Side-chain swaps in a nanobody against a carboxypeptidase-like regulatory domain

A phenylalanine on a strand was the landmark of this site, on a carboxypeptidase-like regulatory domain-containing protein from Cytophagaceae. The binder was a 115-residue nanobody. Every structure and outcome here reflects a prediction model's view of the interface, and none was measured in a lab.

Target sequence: MFAFIVPVAKRMLFRLLPLAFLLTVHNISAQPIYSITGKVTDAQTGEGIPFASIALKGKSVGTQSDFDGNYKLTVQTLADSLVTSSIGYITSRKPVSIVAQQTINIQLSASAQQLKEVIVRTRG

Starting nanobody: EVQLVESGGGLVQAGESLRLSCAASGSIFNIPYMGWYRQPPGKQREGVAAISNEDWTAYAESVKGRFAISKANAKNTVYLQMNSLRPEDTAVYYCKVRVLIIPYWGQGTQVTVSS

This is the structural model for those sequences.
């Protein structure tokens, strides 16, 4: 009569041990470093845009482009899109892949108002 | 109109320091960054250092750890502290300010580093 209880508990404990090991592996070893690199340029001139803001959508983490418009964003968590902005340009949104390293180049277009002001100043 | 007044260039010996200043005035608004570029003899103009309106900085690899950019927001002035100068740093240094998408450049100041 008492032999039924001991074998059942022992079998359940063996099954829970593998599940606990799998859950532990999922939670502890998932700290990847993701890298997004690329270049931010003016769509009309092709010149690099320094200090463009490059951030993952909905995250507080981001970086800025350098003198030549190059950037590197290193993060532990990705988002589905990359948001790039600079004063006077239309904000760009680019999709982000779930991979360890990727290159995303961004061409920013001047807003209609800023383009109108630039044309007036250069023709005057 | 935008006016840029540069100062601080000159002739120095290798290992010495210089500090450049650039004051921007006039129709200044929506400035995403201010910075310094240089043109070495017989070469194209290249970026040196820049600072954003949010105080983020960028440096050319060749000057990292030696040069420091800073600004005084109340004066619309950007500074370049150049330490441990080398003969390779010899160039005309230009201040740049972008107002919206329009770049403005200073007339340049000569920096000459002799060995």
């Amino acid at each position: 009569m008492f032999a039924f209880i001991v074998p059942v508990a022992k079998r359940m404990l063996f099954r829970l041990l593998p599940l606990a090991f799998l859950l532990t592996v999922h939670n502890i070893s998932a700290q990847p470093i993701y890298s997004i690199t690329g270049k931010v340029t003016d769509a009309q001139t092709g010149e690099g845009i320094p200090f463009a803001s490059i951030a993952l959508k909905g995250k507080s983490v981001g970086t800025q482009s350098d003198f030549d418009g190059n950037y590197k964003l290193t993060v532990q968590t990705l988002a589905d899109s990359l948001v790039t902005s600079s004063i006077g340009y239309i904000t760009s949104r680019k999709p982000v892949s779930i991979v360890a390293q990727q290159t995303i180049n961004i061409q920013l277009s001047a807003s209609a108002q800023q383009l109108k002001e630039v044309i007036v100043r250069t023709r005057g | 109109e935008v006016q840029l007044v540069e100062s601080g260039g000159g002739l120095v010996q290798a290992g010495e320091s210089l500090r450049l200043s650039c004051a921007a005035s006039g129709s200044i608004f929506n400035i995403p960054y201010m910075g310094w570029y240089r043109q070495p003899p017989g070469k194209q103009r290249e970026g040196v250092a820049a600072i954003s309106n949010e105080d983020w900085t960028a440096y050319a690899e060749s000057v990292k750890g030696r040069f420091a950019i800073s600004k005084a927001n109340a004066k619309n002035t950007v500074y370049l502290q150049m330490n441990s100068l080398r003969p390779e740093d010899t160039a005309v240094y230009y201040c740049k300010v972008r107002v919206l998408i329009i770049p403005y450049w200073g007339q340049g100041t000569q920096v000459t580093v002799s060995s």

Numbering runs sequentially along each chain, with no antibody scheme. Each variant was made from, and compared with, the parent sequence, meaning the best design up to that point.

1. A50M/R98K did not appreciably alter the binder's predicted affinity. In CDR2, Ala50 lay against the target's Phe51 and Phe67, and methionine also reached Pro50. In CDR3, Arg98 hydrogen-bonded to the target's Ser86 and the Ile87 backbone, whereas lysine only grazed Tyr89. A gain and a loss may have cancelled, and the parent sequence stayed.

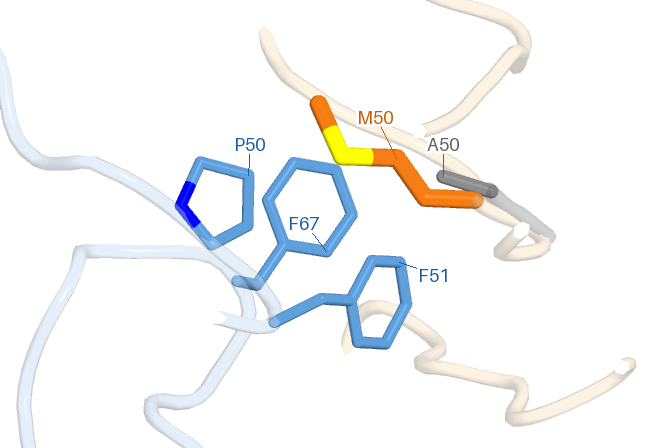
A50M, with the old binder laid onto the new pose, shows the old side chain in gray, the new in orange and target Pro50, Phe51 and Phe67 in blue. In every panel, a dashed line is a polar contact in that particular model; the text counts only contacts that most of the models share.

2. I101F/Y104W was predicted to hurt binding badly. Ile101 in CDR3 had rested on the target loop at Gly88 and Tyr89, while the binder's Tyr104 had no steady contact. The variant had no reliable pose, so crowding of that loop by phenylalanine is only a guess.

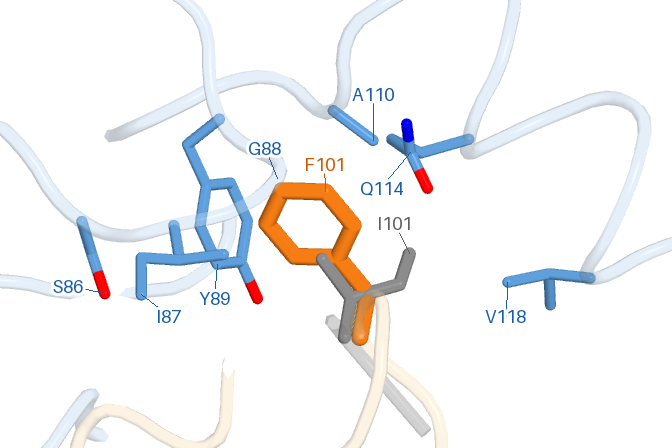
I101F is laid onto the earlier pose near target Gly88, Tyr89 and Ala110.

3. Y33F/I101Q performed far worse than the parent sequence in the model, which could not place it with confidence. Tyr33 in CDR1 had covered the target's Pro50 and Phe51, and the swap removed its hydroxyl. Glutamine at 101 put a polar amide where hydrocarbon had met the target loop, a plausible but unproven cost.

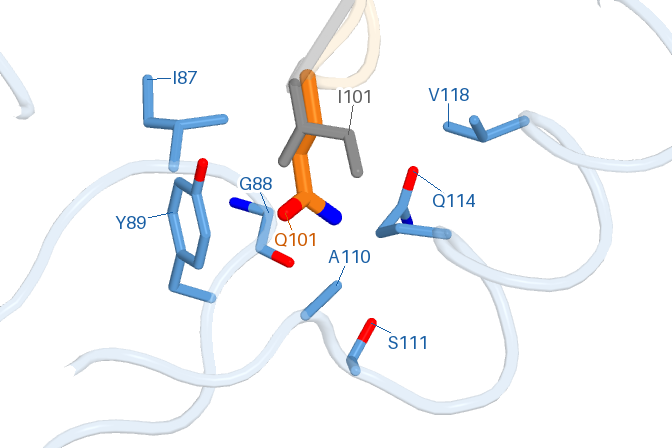
I101Q is laid onto the earlier pose near target Gly88 and Tyr89.

4. Bearing N30T/Y104E, the binder was expected to bind much less strongly. Asn30 in CDR1 had leaned on the target's Ile87, and glutamate added a charge at a position with no steady contact. No dependable pose emerged, and the old contacts do little to explain so large a drop.

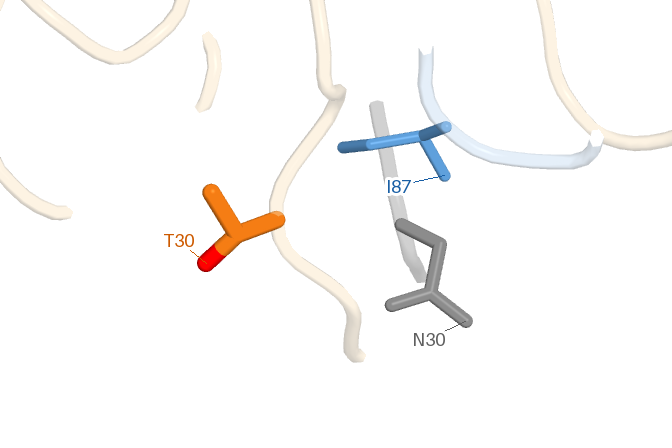
N30T is laid onto the earlier pose beside target Ile87.

5. Of the parent sequence and S52Y/I102W, the better predicted binder was the parent. Ser52 in CDR2 had touched the target's Phe51, and Ile102 in CDR3 had met Val118 on a target helix. Both swaps added large rings, perhaps too large, but the pose was too uncertain to tell.

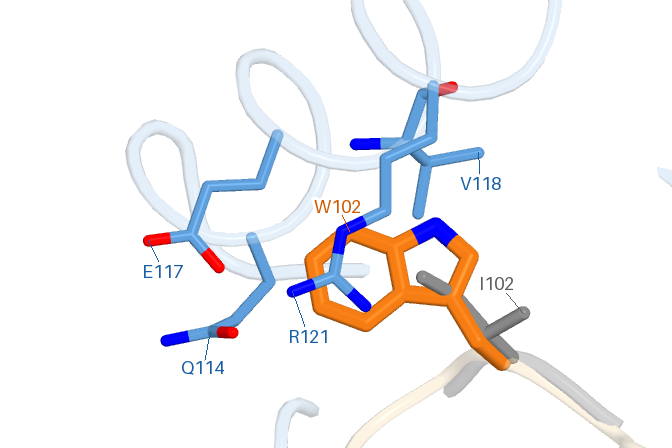
I102W is laid onto the earlier pose near target Gln114, Val118 and Arg121.

6. Y33F/S52T sharply decreased the computed affinity and left no trustworthy pose. Both binder positions had bordered the target's Phe51. Removing a hydroxyl from one and adding a methyl to the other were small changes, and the contacts do not account for the result.

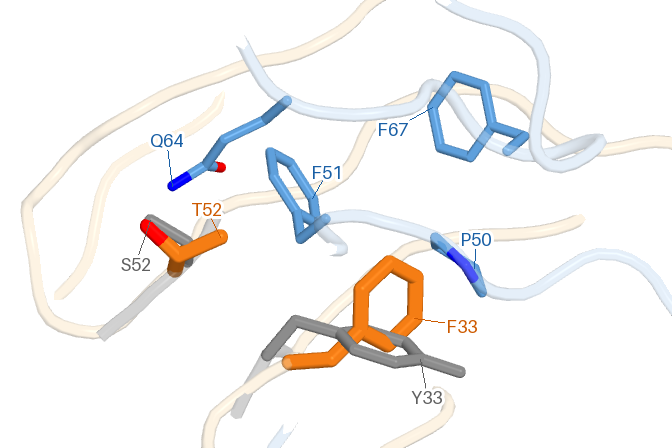
Y33F/S52T is laid onto the earlier pose near target Pro50 and Phe51.

7. S52T/I101V was predicted to help binding and became the parent sequence. Thr52 kept serine's contact with the target's Phe51. Val101, though shorter than isoleucine, held on to Gly88 and Tyr89 and added Ala110, suggesting a closer fit against the target loops. Neither swap was tested alone, so the credit belongs to the pair.

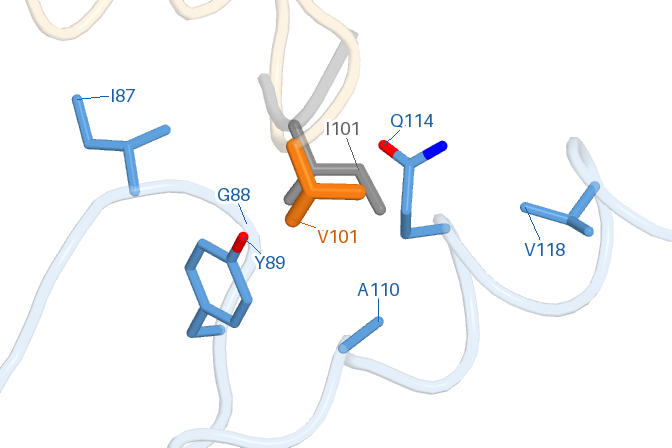
I101V is shown with target Gly88, Tyr89 and Ala110.

8. A50F/L100Y fared far worse than the parent sequence in the prediction and could not be placed reliably. Ala50 had faced the target's Phe51 and Phe67, and Leu100 in CDR3 had met Gly88 and Gln114. Methionine had fitted at 50, so any trouble there more likely came from the ring's rigid shape than from extra size alone.

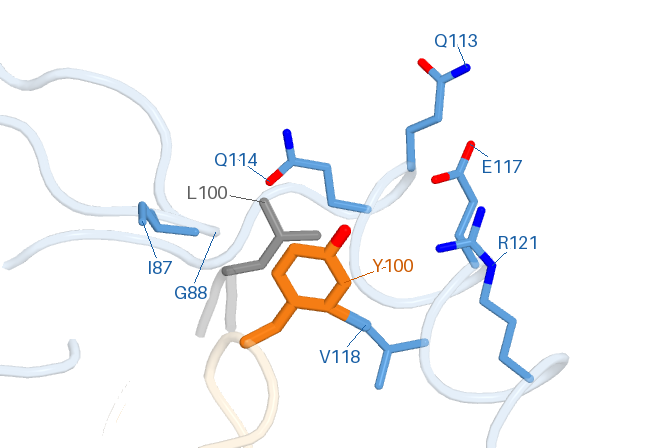
L100Y is shown near target Gly88, Gln114 and Val118.

9. With R98H/V101M, modelled binding was much weaker and the pose uncertain. Histidine probably lacked the reach for Arg98's hydrogen bonds to the target's Ser86 and Ile87, although lysine had lost those without a net penalty. Methionine may have been too long for Val101's place by Gly88, Tyr89 and Ala110.

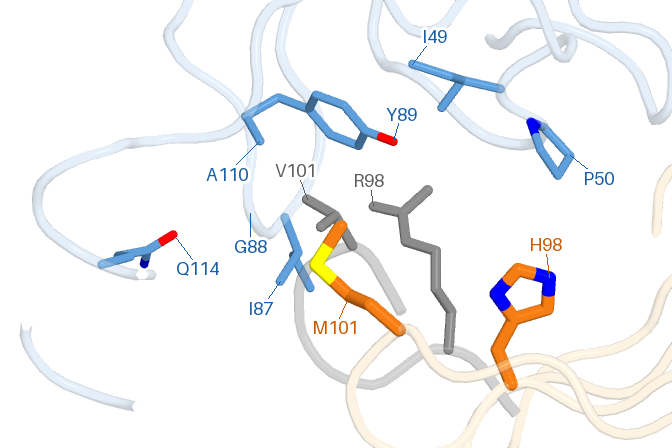
R98H/V101M is shown near target Ile87, Gly88, Tyr89 and Ala110.

10. Between A50I/L100I and the parent sequence, the prediction favored the parent by a wide margin. Both swaps stayed hydrophobic but branched next to the backbone, which may have fitted poorly against the target's Phe51 and Phe67, or its Gly88 and Gln114. Without a credible pose, neither could be singled out.

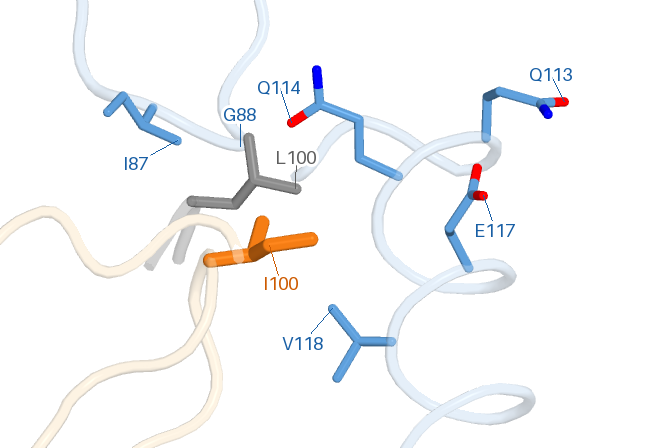
L100I is shown near target Gly88, Gln114 and Val118.

11. I28T/Y33E greatly lowered the predicted affinity, and the model found no settled pose. Ile28 in CDR1 had made no lasting target contact. That leaves Y33E the likelier cause, since it replaced a ring lying on the target's nonpolar Pro50 and Phe51 with a carboxylate that prefers water.

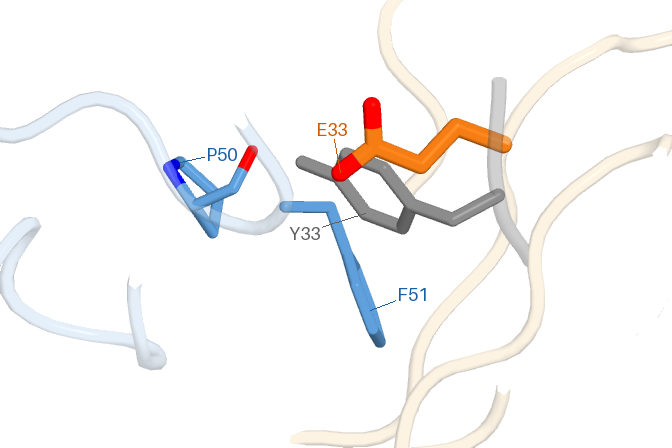
Y33E is shown beside target Pro50 and Phe51.

12. W56N/A58M helped binding in the model, and both CDR2 swaps were carried forward. Trp56 had lain on the target's Phe51 and Gln64, while asparagine only brushed Phe51. Met58 kept alanine's contacts with Phe51 and Phe67 and extended to Asp66. Its flexible chain may have more than made up for the lost ring, though the effects were not separated.

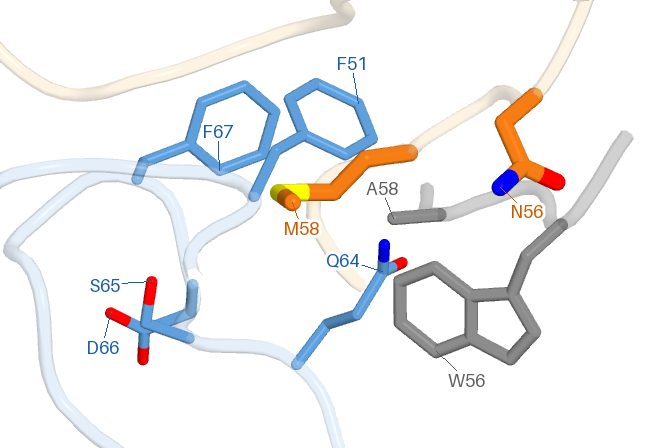
W56N/A58M is shown with target Phe51, Gln64, Asp66 and Phe67.

13. Y33F/N56D was computed to perform on par with the parent sequence and was not kept. Phe33 covered the target's Pro50 and Phe51 as tyrosine had, and Asp56 lightly touched Phe51 and Gln64. The binder's Ser27 lost a hydrogen bond to the target's Arg121 backbone. Y33F had appeared in two much poorer variants, so its effect seemed to depend on the accompanying residues.

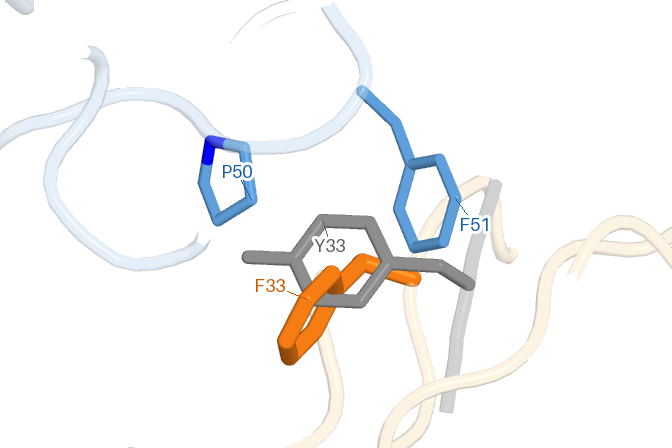
Y33F is shown against target Pro50 and Phe51.

14. Bearing P32V, the binder was predicted to bind more strongly, and this variant became the parent sequence. Proline and valine at this CDR1 position both rested on the target's Ile87, so the contacts alone do not explain the gain. Valine may have fitted that hydrophobic side chain better or freed the binder's backbone.

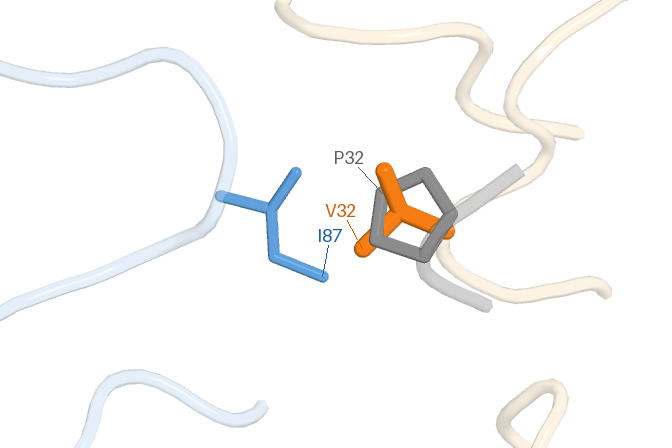
P32V is shown beside target Ile87.

15. Of F29S and the parent sequence, neither was clearly the better predicted binder, so the parent stayed. Phe29 in CDR1 had lain along the target's Arg121, and serine made no steady contact. The binder's Tyr104 gained a hydrogen bond to the same arginine, possibly compensating.

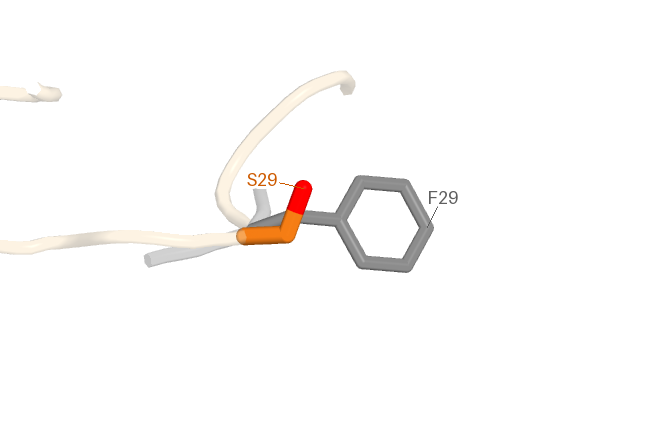
F29S is shown with the old binder laid onto the new pose and no target residue close enough to draw.

16. T52I/V101P decreased the modelled affinity and was dropped. Ile52 still touched the target's Phe51, but Pro101 kept only Ala110, losing Gly88 and Tyr89. The binder's Arg98 lost its hydrogen bond to Ser86 and settled on Tyr89, while Leu100 picked up Ile87. Proline may have reshaped CDR3, though T52I could have contributed.

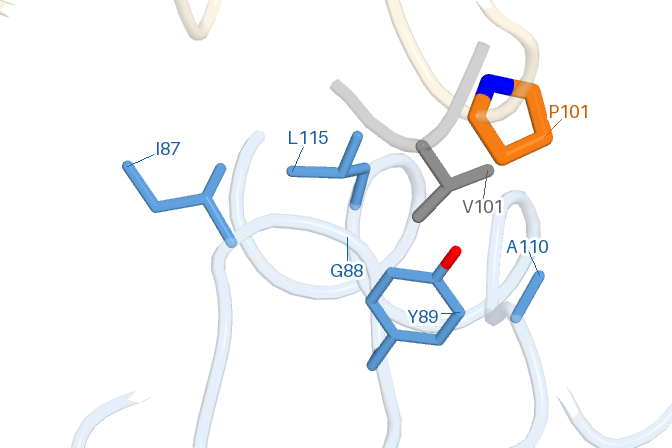
V101P is shown near target Gly88, Tyr89 and Ala110.

The best design overall was variant 14, carrying P32V/S52T/W56N/A58M/I101V. It had a confidently modelled interface and was predicted to bind far better than the starting nanobody.

Final sequence: EVQLVESGGGLVQAGESLRLSCAASGSIFNIVYMGWYRQPPGKQREGVAAITNEDNTMYAESVKGRFAISKANAKNTVYLQMNSLRPEDTAVYYCKVRVLVIPYWGQGTQVTVSS

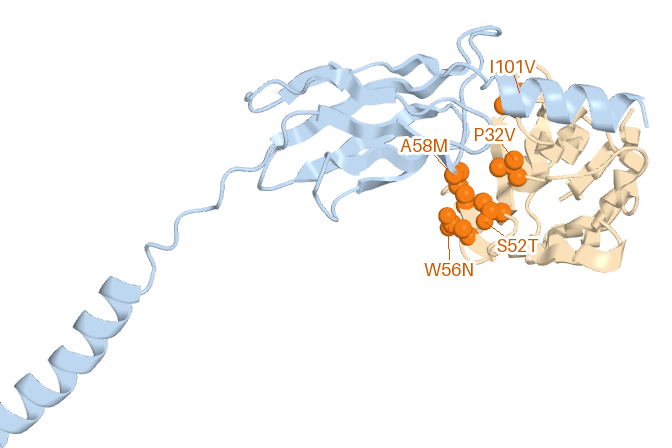
The final complex has the target in pale blue, the binder in pale orange and the side chains that differ from the start as orange spheres.

The predictions favored surrounding the target's Phe51 with an aromatic ring at binder position 33, small residues at 50 and 52, and methionine at 58. The binder's Ala50, Met58 and framework Tyr37 also covered the target's Phe67. Position 56 did not need a large ring, and in the final model its asparagine hydrogen-bonded to the target's Gln64.

Along the target's Ser86 to Tyr89 loop, the favored binder residues were valine at 32 against Ile87, arginine at 98 for hydrogen bonds, and a compact valine at 101. The binder's Leu100 and Ile102 supplied aliphatic packing on the target's Val118, while Ser27 and the replaceable Phe29 met its Arg121.

The predictions argued against negative charge at binder position 33, rings or isoleucine at 50 and 52, replacing Leu100 with tyrosine or isoleucine, tryptophan at 102, and larger, polar or proline residues at 101. All of these came in paired swaps, so they are cautions rather than rules for single positions.